The target is a DUF922 domain-containing protein. Its site is an exposed β-strand edge flanked by helices and loops. The starting design, a 63-residue minibinder, lays a strand along that edge and rests a long helix on the neighbouring surface.

Target sequence: MGKITAITCLFFLSFVGFAQEIEEGVAWGEMKRLTWNDFKGKVPVGVGPAATTASGISYSYSANLLHHEVKLDFEVNAYFYPNESWYKPEECTDNTLAHEQLHFDISELFARKMRNKLERTSFSDDVKAEIRKIYKDILNELQDYQERYDWETNFSRNREKQLEWNQKIAKALKEES

Starting binder sequence: DEQQKKDKIETKKLRKALSDFYEPKLKKIADKETKEMNEKYGKGGLSDILYDKGIPRIFGFAF

Folding the sequences together gives this model.
Amino acid sequence: MGKITAITCLFFLSFVGFAQEIEEGVAWGEMKRLTWNDFKGKVPVGVGPAATTASGISYSYSANLLHHEVKLDFEVNAYFYPNESWYKPEECTDNTLAHEQLHFDISELFARKMRNKLERTSFSDDVKAEIRKIYKDILNELQDYQERYDWETNFSRNREKQLEWNQKIAKALKEES
Amino acid sequence: DEQQKKDKIETKKLRKALSDFYEPKLKKIADKETKEMNEKYGKGGLSDILYDKGIPRIFGFAF
């Protein structure tokens, strides 16, 4: 009942802190698609893009050291940030929205890659640094992949490439579960 | 092509500007929350709680 061990309470509190981040960000969901109402950010003056998606990967972990054992519990999630994402209604179409949705899907793909990497890694006493390196490597790969997506689709303008990328990411998400 | 190259340059500058604006604020919040959690539960050196709140942000663009 409430005598979940201090370790269990600590893990729960880590999960609660993660939920506080969720209230600011929207967690990725397979059955949840973005709408323009989710893009609540203020458009900066004088910028060229018609829309931007702000996303990210968040993680938390805790180590159980109370019993002379190191046990890791971790969580990795992709988020969309409504207050940092914006669009120009006069310049956006359904294709633009699909393009922005795929930015979020790509962030989920890399959250899955990180999650799988953590599950397969044996950590040493230097676990904090080891997880941070995995996170940094994942983020660097994600940034490069996102930039390639924008380049190949010409920032949504190339519909043929957009459809190709949509299919590629849908397949990759199924394979990386 | 010339437009695509200009857009790549612009988005690179925008990404840096947006990151410079958001990252310090988010890091300050995350560091404070991490410190508070570790002080509350981790002062014996027996546990460590880390939050990484999507820092840096990943920005994608459409034109």

All structures and binding effects described here are predicted by computation, not measured. Each mutant is built on and compared with the template, meaning the best design so far.

## Mutant 1: A62→V/F63→D

The double change A62→V/F63→D, at the binder's C-terminus, is predicted to be deleterious. A62 makes backbone hydrogen bonds to target A50, A51 and E100, whereas valine only touches P49 and T52. F63 lies against target G48, P49, F155 and R157, while aspartate keeps only F155 and loses the backbone bond to it. The whole pose shifts. The strand's end probably loses its anchor, though neither change can be blamed alone.

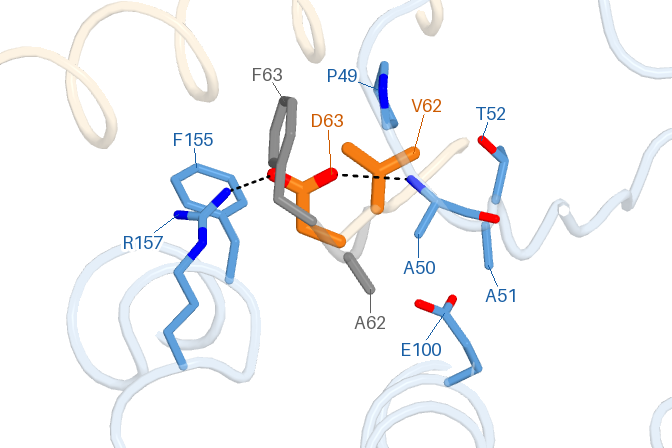
A62→V/F63→D near target P49, A50, A51 and F155, with old side chains gray, new ones orange and target residues blue. The close-ups each come from a single predicted structure, whose polar contacts are dashed; the description keeps to bonds found in a majority of the models.

## Mutant 2: D7→P

In the binder helix, D7→P ranks worse. Both residues touch target F155, but proline gives up the salt bridge to R157. It also lacks the amide hydrogen that helices use for bonding, so lost charge pairing and helix strain are both plausible causes.

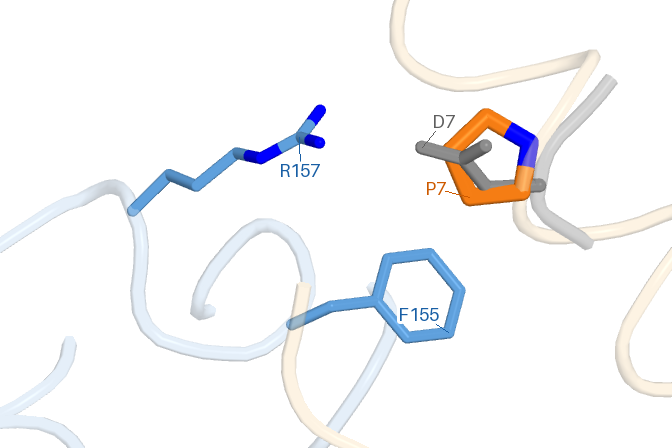
D7→P beside target F155 and R157.

## Mutant 3: L46→M/F59→V

The prediction for L46→M/F59→V is neutral. In the binder loop, methionine settles against target L66, which leucine only grazes. In the strand, valine loses the contact that F59 makes with target A54. These effects may cancel, or both may be minor.

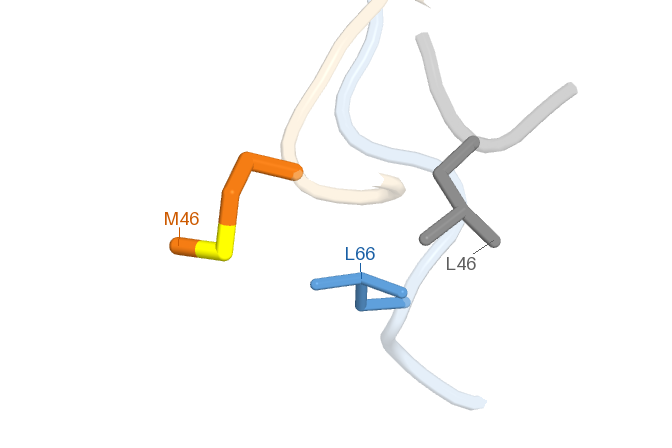
L46→M near target L66, with the old binder laid onto the new pose.

## Mutant 4: K8→F/R57→I

K8→F/R57→I outperforms the template in silico. On the helix, K8 touches only target W151, while phenylalanine also reaches E147 and F155. On the strand, isoleucine gives up arginine's salt bridge to target E84, stays against Y81 and E84, and adds A54. Elsewhere, binder K12 gains a salt bridge to target E147, and binder L50 a backbone bond to target A63.

Better nonpolar packing near the target's aromatic rings is a likely explanation, but the two contributions cannot be separated here. This mutant becomes the template.

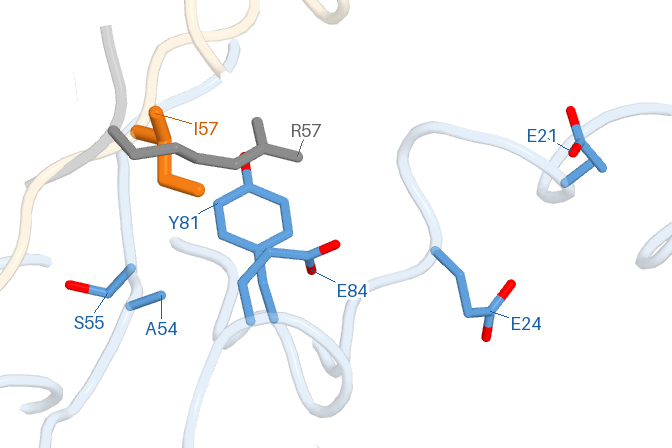
R57→I among target A54, S55, Y81 and E84.

## Mutant 5: D52→Y

The strand change D52→Y underperforms in silico. Aspartate hydrogen-bonds to target Y59, touches K128 and forms a salt bridge with R132. Tyrosine loses these interactions, although it still lies against target Y59 and Y61 and keeps the backbone pairing. This basic patch appears to prefer a small acid to a neutral ring.

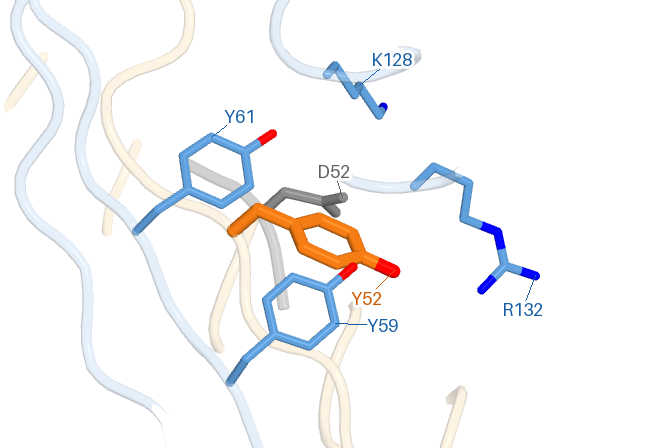
D52→Y with target Y59, Y61, K128 and R132.

## Mutant 6: Q4→M

Near the start of the helix, Q4→M ranks level with the template. Methionine preserves contact with target W151 and N154 but loses glutamine's hydrogen bond to the W151 backbone, suggesting that this bond is dispensable.

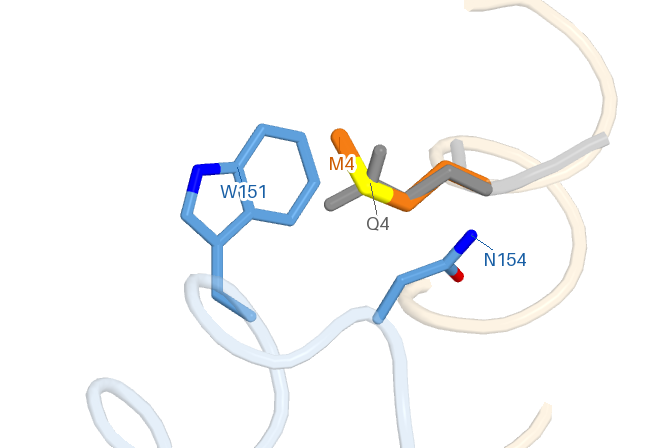
Q4→M beside target W151 and N154.

## Mutant 7: K5→Y/F63→W

K5→Y/F63→W is predicted to be neutral. On the helix, tyrosine only brushes target W151, which K5 rests against. At the terminus, tryptophan reproduces the contacts of F63, including the backbone bond to target F155. There seems to be room for a larger ring, with no evident reward.

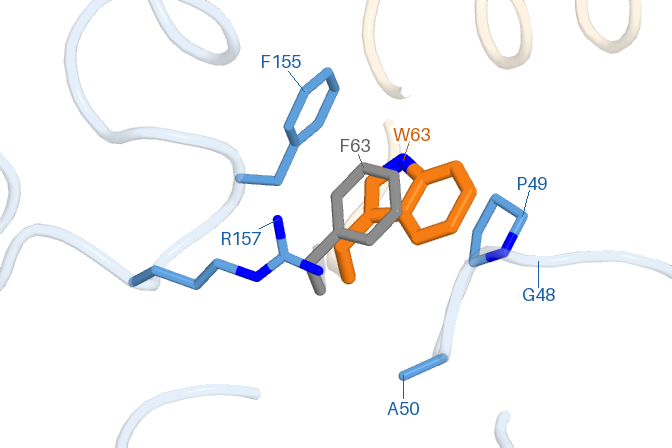
F63→W among target G48, P49, F155 and R157.

## Mutant 8: Q4→L

Q4→L leaves the ranking essentially unchanged. Leucine loses the hydrogen bond to target W151, still touches W151 and N154, and adds F155. As with methionine, a nonpolar side chain appears to be an adequate substitute here.

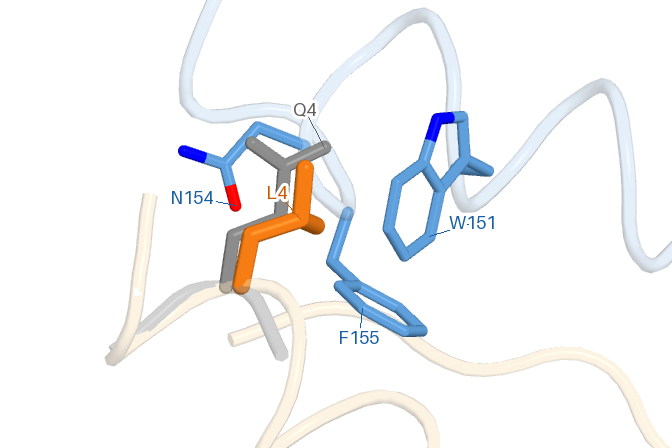
Q4→L with target W151, N154 and F155.

## Mutant 9: F8→M

With F8→M, the predicted effect is neutral. Methionine drops the contact with target E147 but still covers W151 and F155. Binder position 8 therefore seems not to require a ring, provided a hydrophobic side chain spans this pair. The template keeps F8.

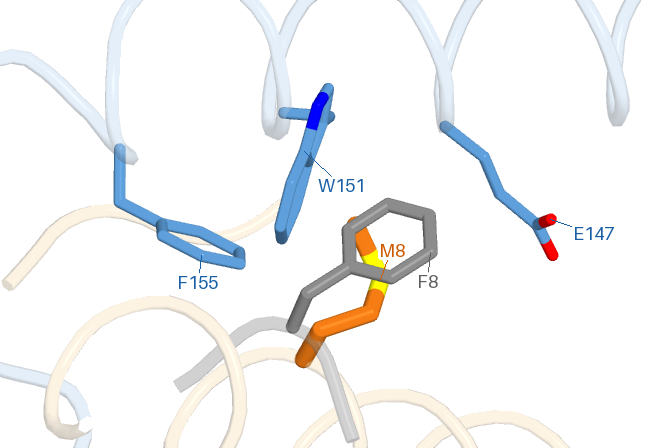
F8→M against target E147, W151 and F155.

## Mutant 10: P56→A

P56→A, in the middle of the binder strand, is predicted to be beneficial. Proline touches target G56, I57, Y135 and L139 and accepts a backbone hydrogen bond from Y81, but has no amide hydrogen to donate. Alanine keeps the L139 contact, pairs with the backbone of target I57, and bonds through its backbone to Y135 instead of Y81. The backbone of binder I55 also gains a bond to target Y135.

Completing the hydrogen-bond ladder between the strands probably outweighs the lost packing. A56 joins F8 and I57 in the template.

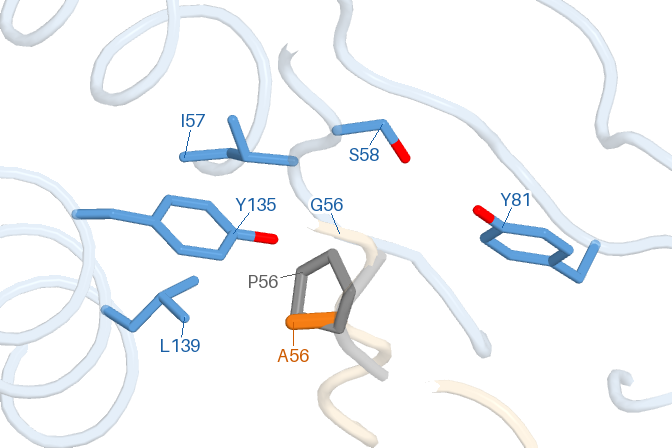
P56→A near target I57, Y81, Y135 and L139.

## Mutant 11: Y22→F/A62→L

Y22→F/A62→L ranks alongside the new template. Helix position 22 touches target I22 and E84 with or without its hydroxyl. Leucine retains the backbone pairing with target A50 and A51 and adds packing that includes T96 and S156, but loses the backbone bond to E100. More contact does not necessarily improve a prediction.

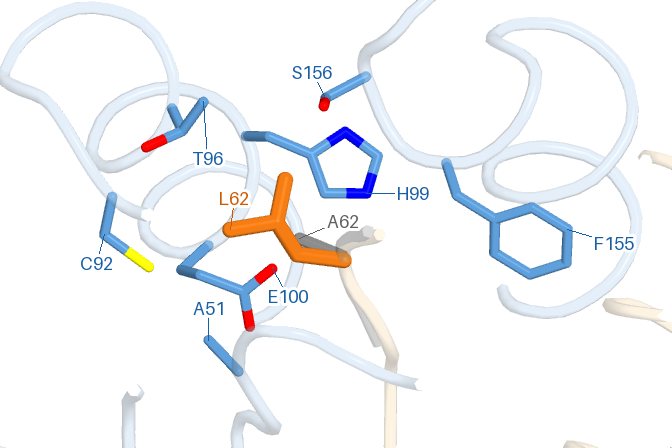
A62→L among target A51, T96, H99, E100 and S156.

## Mutant 12: K25→I

The helix change K25→I is neutral in silico. Lysine only skims target A19 and I22, while isoleucine sits against I22. This added nonpolar contact may be too peripheral to matter.

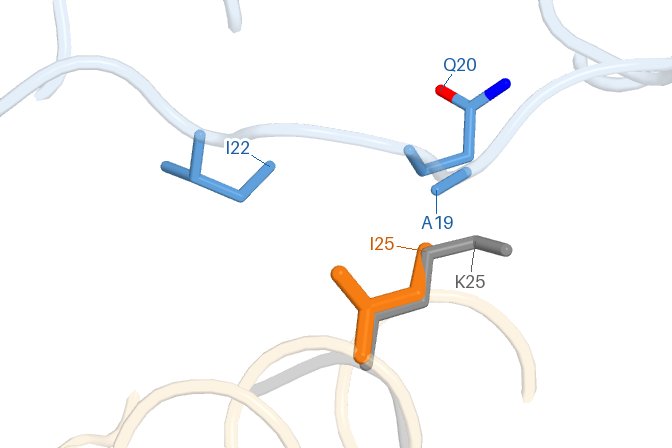
K25→I near target A19, Q20 and I22.

## Mutant 13: K12→R/F63→L

K12→R/F63→L ranks neither better nor worse. Arginine preserves the helix's salt bridge to target E147. At the terminus, leucine loses target G48 but keeps P49, R157 and F155, backbone bond included. Each change conserves the chemistry of its position, which probably explains the tolerance.

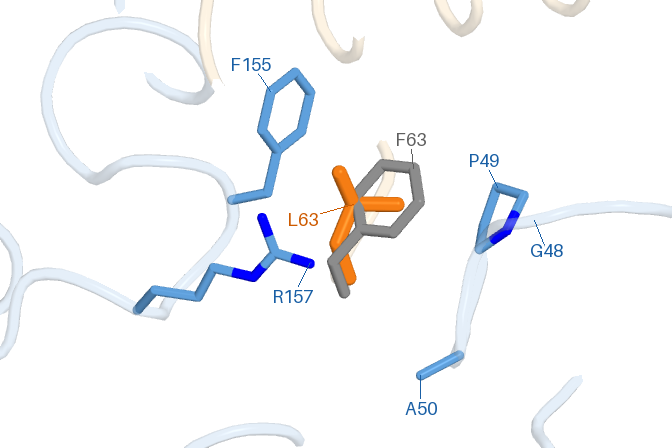
F63→L with target G48, P49, F155 and R157.

## Mutant 14: L26→F/L50→K

No appreciable change is predicted for L26→F/L50→K. Helix position 26 trades contact with target I22 for Y81. Strand position 50 pairs with target A63 through its backbone, which lysine can do just as leucine does.

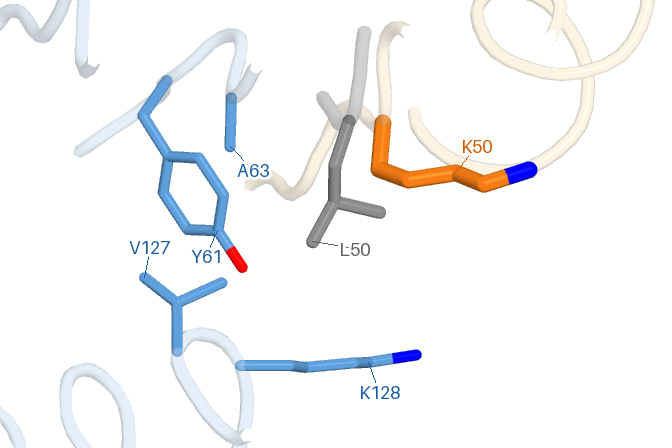
L50→K near target Y61, A63, V127 and K128.

## Mutant 15: A62→L

On its own, A62→L is predicted to be neutral. Leucine again keeps the pairing with target A50 and A51 and exchanges the E100 hydrogen bond for wider packing. Size alone at this position is thus unlikely to explain mutant 1, where valine's β-branching or the aspartate at binder position 63 may be responsible.

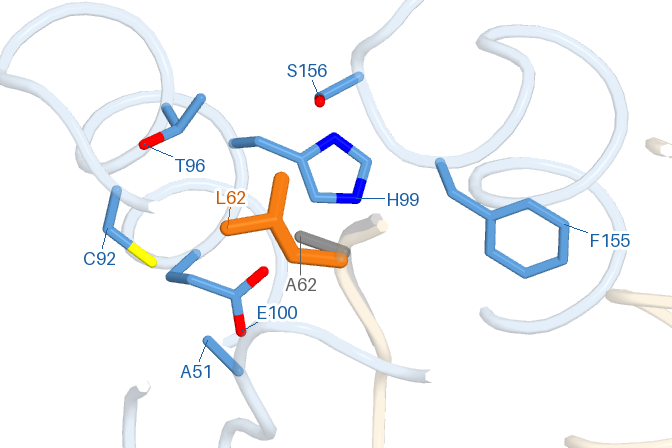
A62→L beside target A51, T96, H99 and E100.

## Mutant 16: G54→Q

In the strand, G54→Q performs on a par with the template in silico. Glutamine keeps glycine's backbone bond to target Y59 and adds packing against Y59 and Y135. However, binder D52 loses its packing against Y59, and binder I55 its bond to Y135, possibly offsetting the gain.

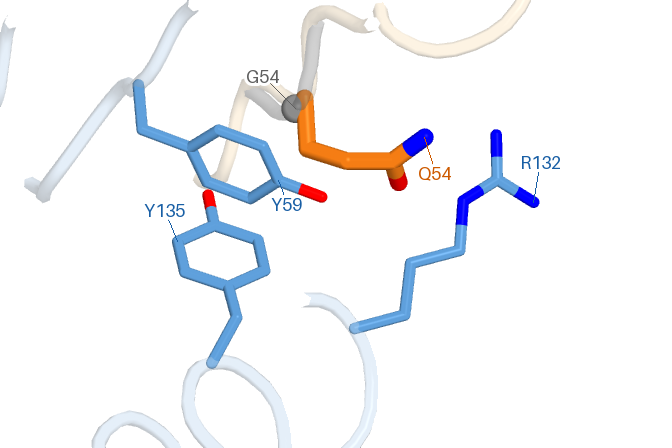
G54→Q with target Y59, R132 and Y135.

## Mutant 17: E10→L/L46→Y

E10→L/L46→Y ranks about the same as the template. On the helix, leucine loses glutamate's hydrogen bond to the backbone of target G48. In the loop, L46 hardly reaches target L66, and tyrosine finds no stable partner. Neither original contact appears essential.

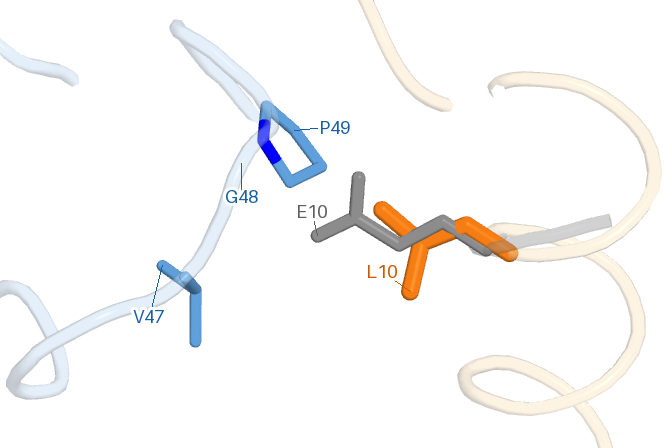
E10→L near target V47, G48 and P49.

## The best design and its lessons

The best design is mutant 10, which carries K8→F/P56→A/R57→I and ranks far better than the starting binder, with a confidently predicted interface.

Final binder sequence: DEQQKKDFIETKKLRKALSDFYEPKLKKIADKETKEMNEKYGKGGLSDILYDKGIAIIFGFAF

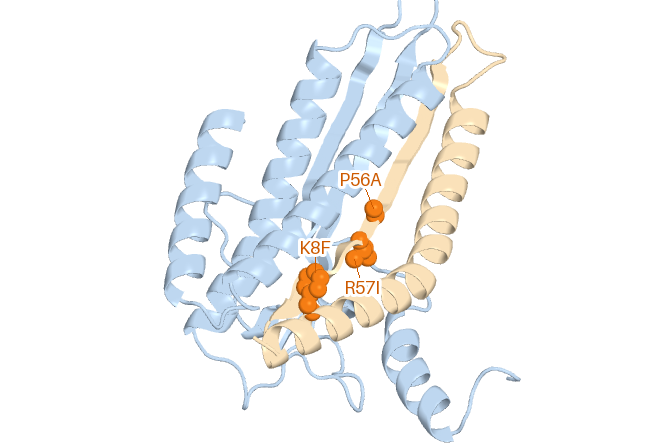
The final complex, with the target pale blue, the binder pale orange and the side chains of K8→F/P56→A/R57→I as orange spheres.

The predictions favor a binder whose residues 48 to 62 pair, backbone to backbone, along the target from L65 to A50. Within that stretch they favor an acid at position 52, facing target K128 and R132, and a residue with a free amide hydrogen, such as alanine, at 56. At the strand's end, the backbone of binder F61 bonds to target H99, H103 and D150. Binder position 62 accepts alanine or leucine, and 63 suits a sizeable hydrophobe such as phenylalanine, tryptophan or leucine.

Hydrophobic residues at binder positions 8 and 57 are favored as a pair, the first covering target W151 and F155 and the second A54 and Y81. The helix also supplies complementary charges, with an acid at 7 for target R157 and bases at 12 and 15 for target E147. Binder positions 4, 25, 46 and 54 tolerate the substitutions tried without predicted gain. The predictions argue against proline at 7 or 56, tyrosine in place of the acid at 52, and valine at 62 combined with aspartate at 63.